Target, an ATPase from Eubacteriales (possibly a single domain of it): MKVRKRDGSLQSFDIDKIKLTLERVSDSLNMPFTGSDLRILTKVIEEEVLKTSKEVIDSGEIHKIVVDTLVKFNFKQIAEAYDNFK

Starting nanobody (VHH): QVQLQESGGGLVQPGGSLRLSCAASGSDGRIFLMGWYRQAPGKQREQVATIVFIGITKYADSVKGRFTISRDNAKNTVYLQMNSLKPEDTAVYYCNADWFEDDWDLEESWGQGTQVTVSS

Here is the predicted structure of the unmutated complex.
């Protein structure tokens, strides 16, 4: 699966990039995830991305999946910071 | 790529003050987090202070109350005001930024470092 970035370039999908992002964002807000929560969030996000069955997914669609997952698991402040940073 | 340039390091007496600056340049990517790390000889690099684009700050316990981080989003510049400096603050100070070129891909940039020496 490839990710189409906003500039049209392609990049391999890598769930570890999302995991790093979640760690850095939550830590910077003084709201670090537990290891358990981080594993669940990354698993759910990966499943939602793969569920699209796309060879190429837009980066904006991944962004929305991340935001929606954070809200679903009641990490609303982290979701707001991540979402408002575009 | 975001590129970082530190300035403001130097030699200062104990109890003195310095102000570090770090200017970001490069692509039009938005910078989510900026901060300062330091590394003293023989020690691991440690976080000193960070600031999110919305103003939330984090400080190491060892600098709390003495150092103040601030950020000018219009200039993509972060500042570290260092007051009441101690010999233990002697280190190379590195600017760090987390930035998104795109909606999902977090990138990290480091400066080259600026030496701060606190010595009588």
């Amino acid at each position: 699966m490839k990710v189409r970035k906003r500039d049209g370039s392609l990049q391999s999908f890598d769930i570890d990039k999302i995991k790093l992002t979640l760690e850095r964002v939550s830590d910077s807000l003084n709201m670090p995830f537990t290891g358990s929560d981080l594993r669940i969030l990354t698993k759910v996000i990966e499943e939602e991305v793969l569920k699209t069955s796309k060879e190429v997914i837009d980066s904006g669609e991944i962004h929305k999946i991340v935001v929606d997952t954070l809200v679903k698991f009641n990490f609303k402040q982290i979701a707001e910071a991540y979402d408002n940073f575009k | 790529q975001v590129q970082l340039q530190e300035s403001g390091g130097g030699l200062v007496q104990p109890g003195g003050s310095l102000r570090l600056s770090c200017a970001a340049s490069g692509s039009d990517g938005r910078i989510f987090l900026m901060g300062w790390y330091r590394q003293a000889p023989g020690k691991q690099r440690e976080q000193v202070a960070t600031i999110v684009f919305i103003g939330i700050t984090k400080y190491a316990d060892s600098v709390k109350g003495r150092f103040t981080i601030s950020r000018d989003n219009a200039k993509n510049t972060v500042y570290l005001q260092m007051n009441s400096l101690k010999p233990e603050d002697t280190a190379v100070y590195y600017c760090n930024a987390d930035w998104f070129e795109d909606d999902w891909d977090l990138e990290e940039s480091w400066g080259q470092g600026t030496q701060v020496t606190v010595s009588s």

The site combined target helices, including Lys17 to Leu29, Ser59 to His63 and Tyr82, with strand residues Val3, Lys5 and Gln11 and loop residues such as Arg6 and Phe85. The binder's CDR1 and CDR2 lay against target Val25 to Asn30 and Phe85, while its acidic CDR3 faced target Lys5, Arg6, Lys17 and Arg24 and placed aromatic rings on the helices. Numbering is sequential along each chain, not by an antibody scheme.

All structures and outcomes here were computed, and none was measured at the bench. Each mutant was made from, and compared with, the working design, meaning the best so far. Replacements are always in the binder.

## Mutant 1: position 102

The CDR3 replacement p.Asp102Thr performed about the same in silico and was not kept. Threonine still touched target Lys5 but lacked the aspartate's hydrogen bonds to Ser59 and the Arg6 backbone. Binder Asp103 picked up a bond to target Ser59, which may have compensated.

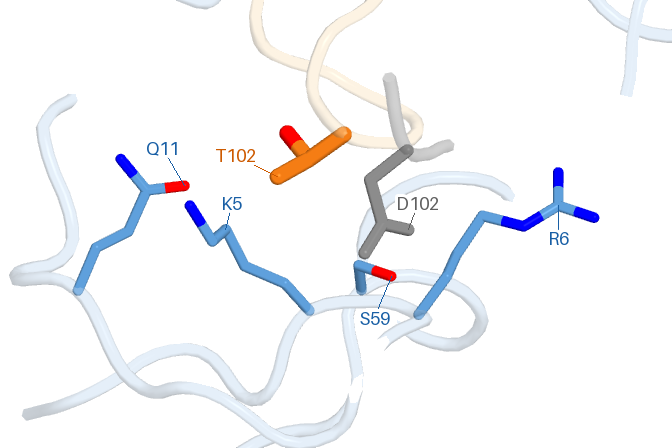
Close-up of p.Asp102Thr with target Lys5, Arg6 and Ser59, showing the old side chain in gray, the new one in orange and target residues in blue. Each close-up shows one of several predicted models, with close polar atoms joined by dashes; a bond that most other predictions lack is treated as absent in the text.

## Mutant 2: positions 33 and 104

Together, p.Leu33Val and p.Trp104Tyr outperformed the starting nanobody in silico and became the working design. In CDR1, valine rested on target Ser28 as leucine had. In CDR3, tyrosine kept the tryptophan's packing on target Val3, Ile18, Ser59 and Ile62, exchanged Phe13 and Lys17 for His63, and hydrogen-bonded to Gln11 and, through its backbone, Tyr82. The smaller ring may have fitted better, but neither replacement could be credited separately.

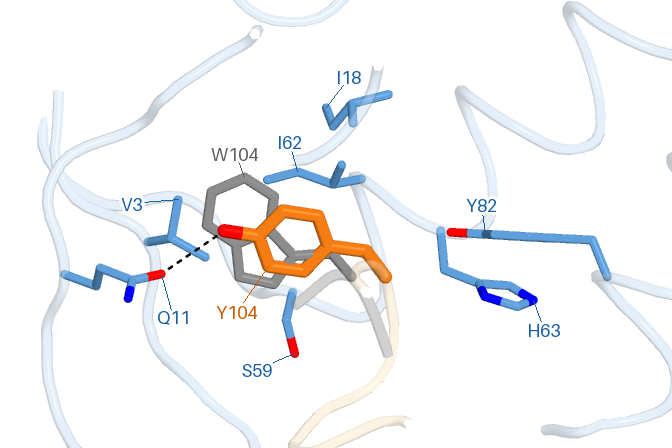
Close-up of p.Trp104Tyr with target Val3, Gln11, Ile18, Ile62 and Tyr82.

## Mutant 3: position 104

The replacement p.Tyr104Phe was expected to enhance affinity and was carried forward. Removing the hydroxyl cost the hydrogen bond to target Gln11, but the ring's packing survived, and binder Asp103 gained a bond to the target Gly60 backbone. Filling this largely nonpolar pocket apparently mattered more than bonding to Gln11.

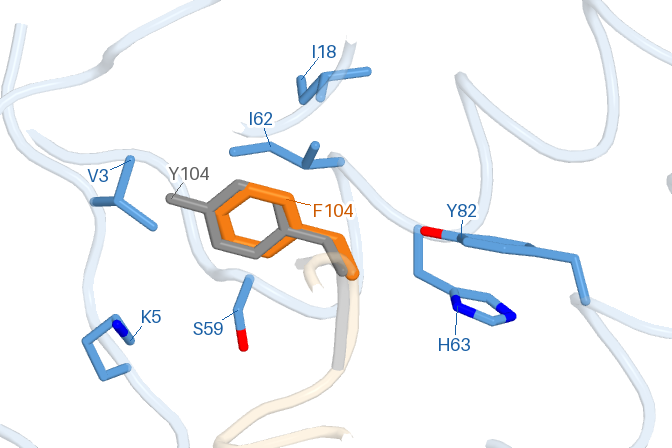
Close-up of p.Tyr104Phe with target Val3, Ile18, Ile62 and His63.

## Mutant 4: position 100

With p.Phe100Ile in CDR3, the design was far inferior by the score and was dropped. Phenylalanine had lain against target Tyr82 and Phe85, whereas the mutant could not be placed reliably, leaving its contacts unknown. A branched aliphatic side chain was probably a poor substitute for a flat ring beside two aromatics.

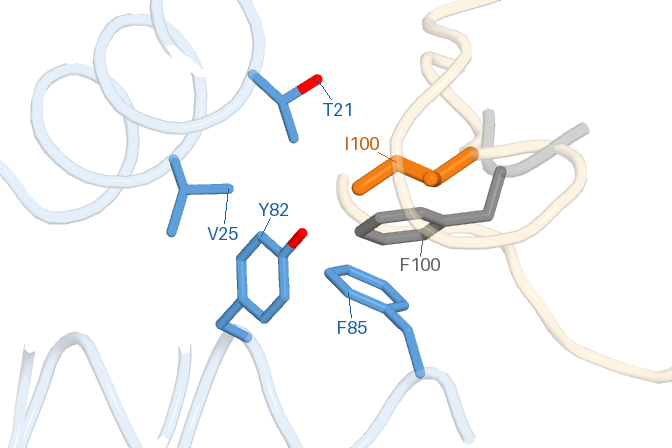
Close-up of p.Phe100Ile with target Tyr82 and Phe85.

## Mutant 5: position 103

Introducing p.Asp103Phe in CDR3 left predicted affinity essentially unchanged, so aspartate stayed. It had formed a salt bridge with target Arg6 and hydrogen bonds to Ser59 and the Gly60 backbone. Phenylalanine gave these up but extended its packing to target His63 and Lys86, while binder Asp102 took over the Arg6 salt bridge. The gains and losses seemed to balance.

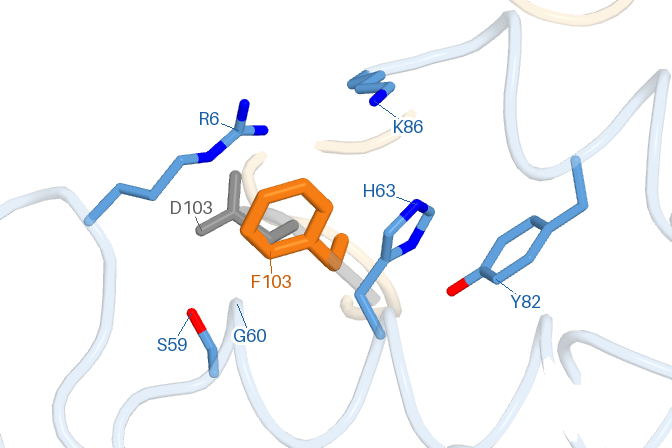
Close-up of p.Asp103Phe with target Arg6, Ser59, His63 and Lys86.

## Mutant 6: position 106

The CDR3 mutant p.Leu106Val underperformed in silico and was set aside. Valine kept leucine's packing and backbone hydrogen bond with target Thr21, and added contact with Leu20 and Arg24. Elsewhere, binder Phe32 lost target Ala81 and binder Lys58 lost its bond to the target Asp27 backbone. The shorter side chain may have shifted the binder, though the contacts offered no firm explanation.

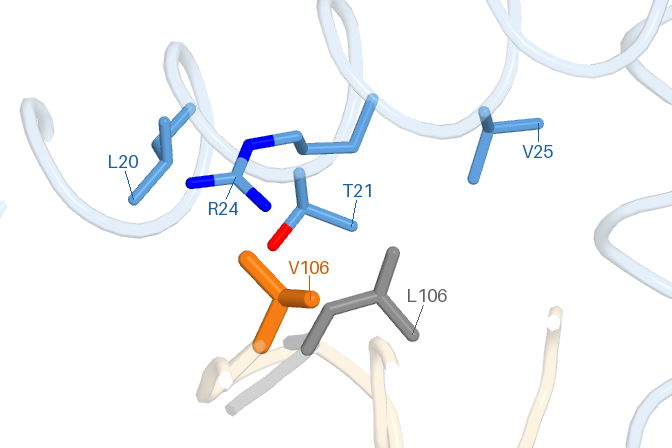
Close-up of p.Leu106Val with target Leu20, Thr21 and Arg24.

## Mutant 7: position 53

In CDR2, p.Phe53His proved superior by the score and joined the working design. Phenylalanine had simply leaned on target Phe85. Histidine touched target Asn84 and hydrogen-bonded to the Ala81 backbone, suggesting that a ring with polar nitrogens better suited this end of the helix.

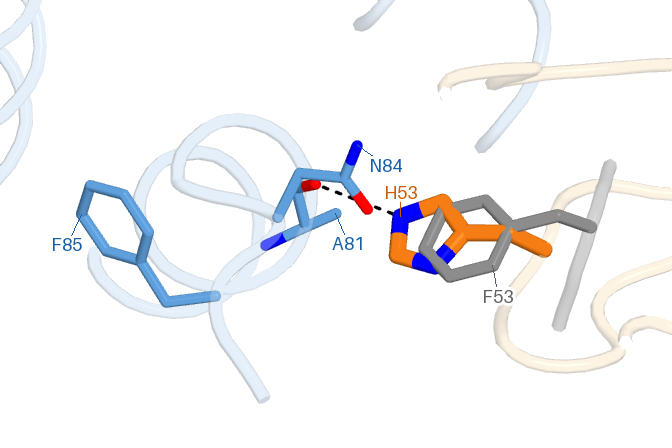
Close-up of p.Phe53His with target Ala81, Asn84 and Phe85.

## Mutant 8: position 30

The CDR1 replacement p.Arg30His was expected to reduce affinity and was not adopted. It removed a positive charge close to target Arg6 and put histidine against Phe85, both seemingly helpful changes. The salt bridge to target Lys5 passed from binder Glu101 to Asp102 and Asp105, but the contacts did not account for the decline.

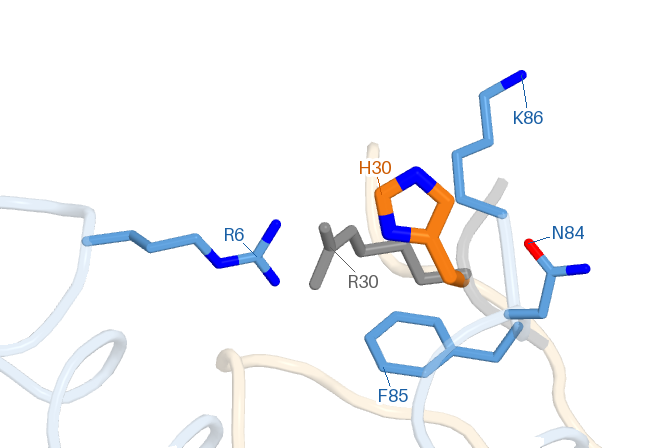
Close-up of p.Arg30His with target Arg6 and Phe85.

## Mutant 9: positions 104 and 105

Combining p.Phe104Tyr with p.Asp105Leu in CDR3 gave a mutant that outperformed the working design in silico and took its place. Tyrosine restored the hydrogen bond to target Gln11 with the same packing. Aspartate had only grazed target Lys17 and Thr21, whereas leucine settled against Lys17 and Ile18. Since tyrosine had earlier trailed phenylalanine, leucine was the likelier source of the gain, though this pair alone could not establish it.

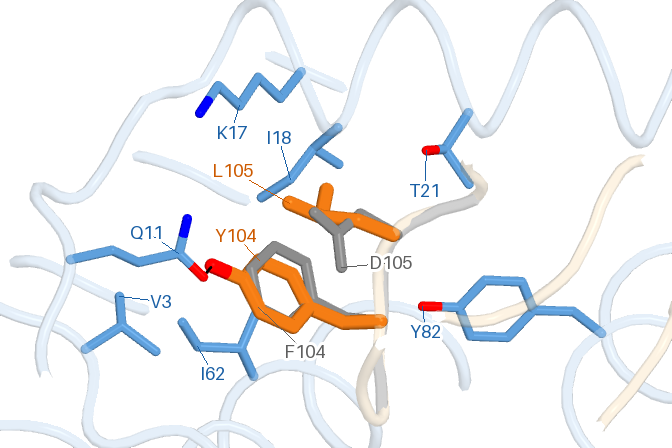
Close-up of p.Phe104Tyr and p.Asp105Leu with target Gln11, Lys17, Ile18 and Ile62.

## Mutant 10: position 99

No appreciable change in the score followed p.Trp99Tyr, and tryptophan was retained. Neither ring made lasting contact with the target from this CDR3 position, which probably explained the tolerance.

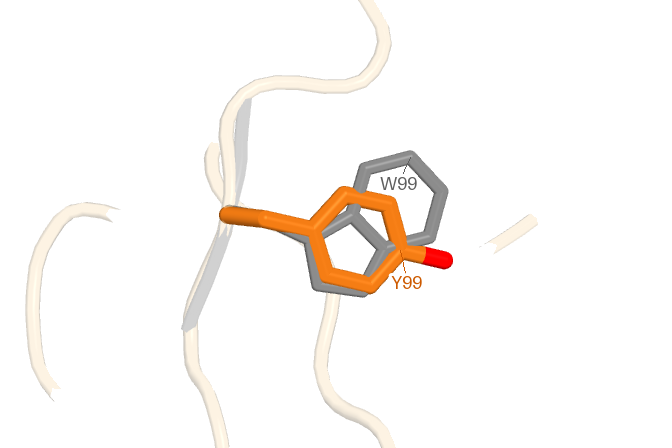
Close-up of p.Trp99Tyr, with no target residue near enough to be drawn.

## Mutant 11: position 32

In CDR1, p.Phe32Val underperformed by a wide margin in silico and was discarded. Phenylalanine had spanned target Val25, Ala81 and Phe85, while valine touched only Asn84. Binder Arg30 and Phe100 also lost their hold on target Phe85, so the large ring appeared to support a whole hydrophobic cluster.

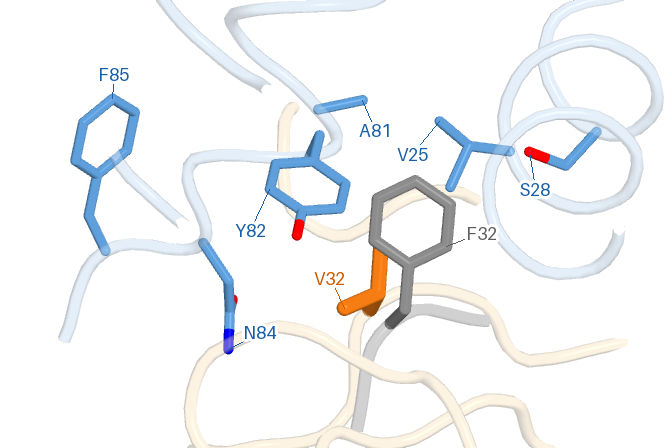
Close-up of p.Phe32Val with target Val25, Ala81, Asn84 and Phe85.

## Mutant 12: positions 31 and 106

The pair p.Ile31Thr and p.Leu106Ser was expected to reduce affinity sharply and was rejected. CDR1 residue 31 only brushed target Phe85 in either form. Serine traded leucine's packing on target Thr21 for hydrogen bonds to Thr21 and Arg24, and binder Val52 and Ile56 came away from target Leu29. Losing leucine's nonpolar bulk was a plausible cause, but the two replacements were not separated.

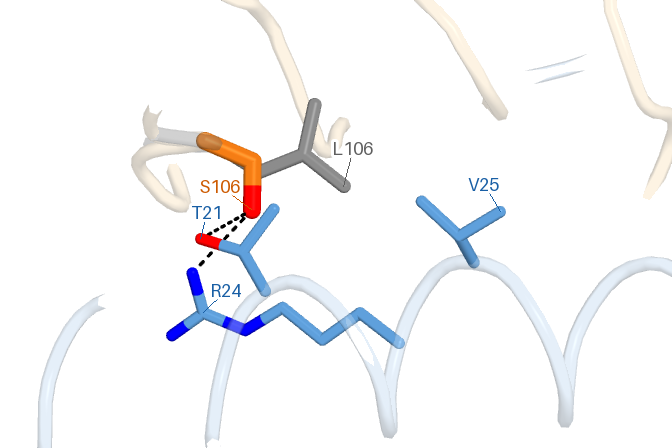
Close-up of p.Leu106Ser with target Thr21, Arg24 and Val25.

## Mutant 13: position 33

By the score, p.Val33Tyr was inferior, and valine remained. Both side chains sat against target Ser28, so the contacts did not explain the result. The much larger ring found no new partner and may have been awkward to accommodate.

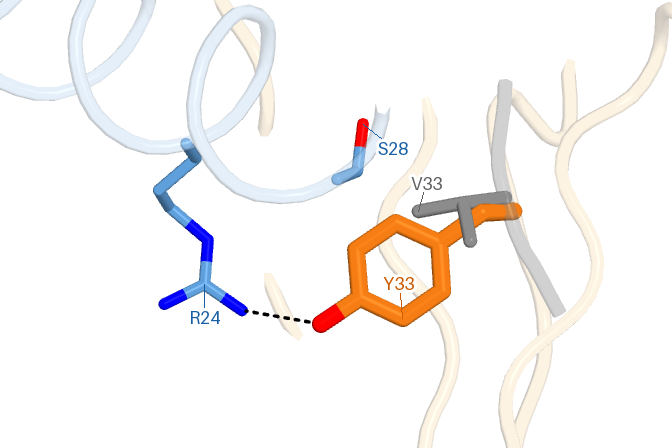
Close-up of p.Val33Tyr with target Arg24 and Ser28.

## Mutant 14: positions 104 and 105

A mutant carrying p.Tyr104Thr and p.Leu105Tyr underperformed in silico and went no further. Threonine hydrogen-bonded to the target Ser59 backbone and still touched Ile62, but no longer reached Val3, Gln11, Ile18 or His63. The new tyrosine kept leucine's contacts, adding target Gln11 and a bond to the Asp14 backbone. Binder Asp103 lost its bonds to target Ser59 and Gly60. An underfilled pocket may have outweighed the additions, although either replacement could have been responsible.

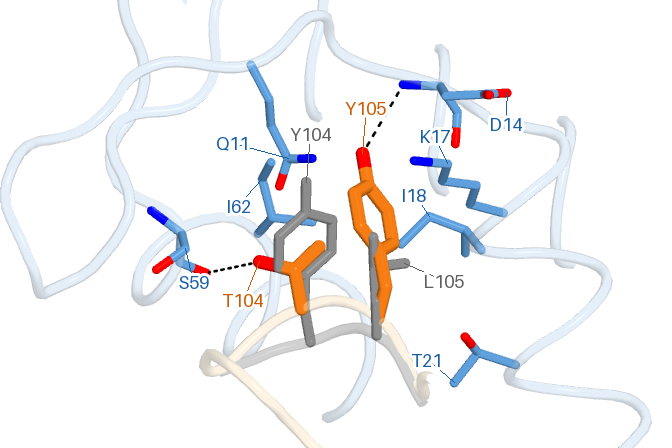
Close-up of p.Tyr104Thr and p.Leu105Tyr with target Asp14, Lys17, Ile18, Ser59 and Ile62.

## Mutant 15: positions 102 and 104

Affinity was expected to fall steeply with p.Asp102Arg and p.Tyr104Val, and neither was kept. Arginine formed a salt bridge with target Asp7 but lost the bonds to Ser59 and the Arg6 backbone, and binder Glu101 lost its bridge to target Lys5. Valine fell short of target Val3 and Gln11. Both a positive charge beside basic target residues and a smaller pocket residue could have contributed.

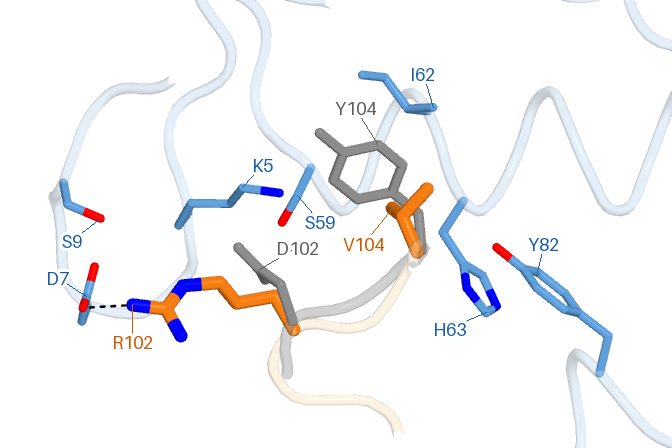
Close-up of p.Asp102Arg and p.Tyr104Val with target Lys5, Asp7, Ser59 and Ile62.

## Mutant 16: position 31

The replacement p.Ile31Leu was level with the working design in silico and was not taken up. Isoleucine's faint contact with target Phe85 disappeared, suggesting that it had contributed little.

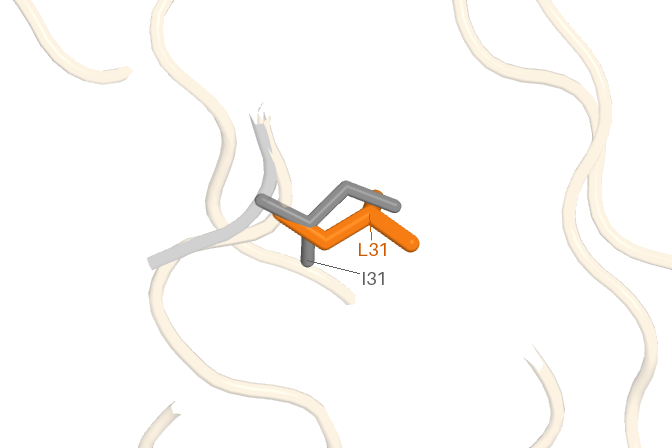
Close-up of p.Ile31Leu, with no target residue near enough to be drawn.

## Mutant 17: position 105

The reversion p.Leu105Asp was inferior by the score, so leucine stayed. Aspartate still touched target Lys17, without forming a salt bridge, and lost Ile18. This single change isolated leucine's benefit, which probably came from covering Ile18 and the aliphatic stem of Lys17.

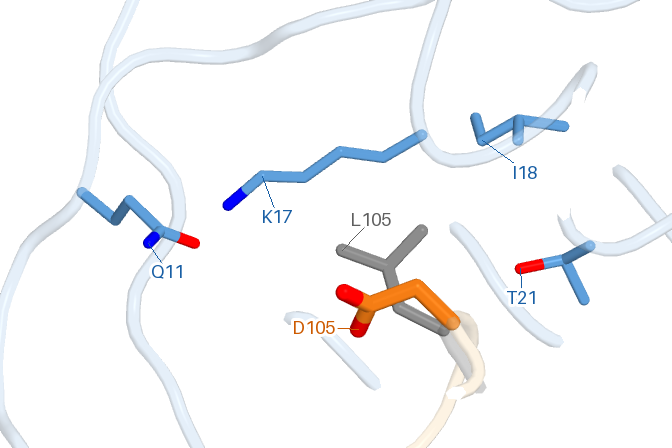
Close-up of p.Leu105Asp with target Lys17 and Ile18.

## The resulting design

Mutant 9 was the overall best, far outperforming the starting nanobody in silico with a confidently modelled interface. It carried p.Leu33Val, p.Phe53His, p.Trp104Tyr and p.Asp105Leu.

Final sequence: QVQLQESGGGLVQPGGSLRLSCAASGSDGRIFVMGWYRQAPGKQREQVATIVHIGITKYADSVKGRFTISRDNAKNTVYLQMNSLKPEDTAVYYCNADWFEDDYLLEESWGQGTQVTVSS

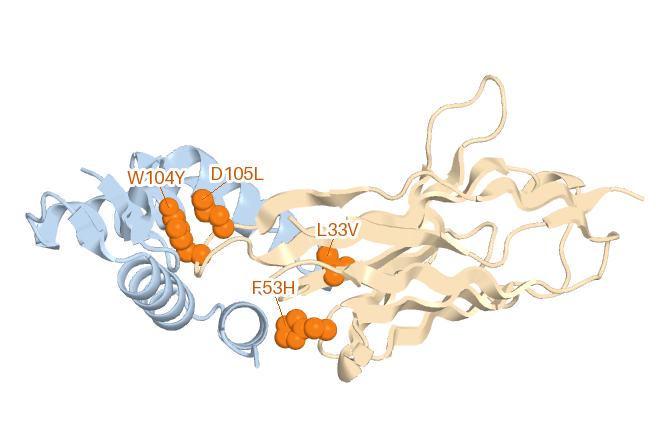
The final complex, with the target in pale blue, the binder in pale orange and side chains that differ from the start as orange spheres.

## What the predictions favored

The predictions favored large aromatics at binder positions 32 and 100, against target Val25, Ala81, Tyr82 and Phe85, and phenylalanine or tyrosine at 104, in the pocket lined by target Val3, Ile18, Ile62 and His63. They preferred leucine at 105 over target Lys17 and Ile18, leucine at 106 on target Thr21, and histidine at 53, bonding to the target Ala81 backbone. Acidic CDR3 residues complemented target Lys5, Arg6 and Arg24, although binder Asp102 and Asp103 each tolerated a neutral substitute. Positions 31 and 99 accepted conservative changes.

The changes to avoid were shrinking binder residues 32, 100 or 106, tyrosine at 33, histidine at 30 and aspartate at 105. Small residues at 104 and arginine at 102 also looked unfavorable, but appeared only in double mutants. Overall, the models favored well-fitted packing on the target's nonpolar patches, and extra hydrogen bonds or salt bridges did not reliably make up for losing it.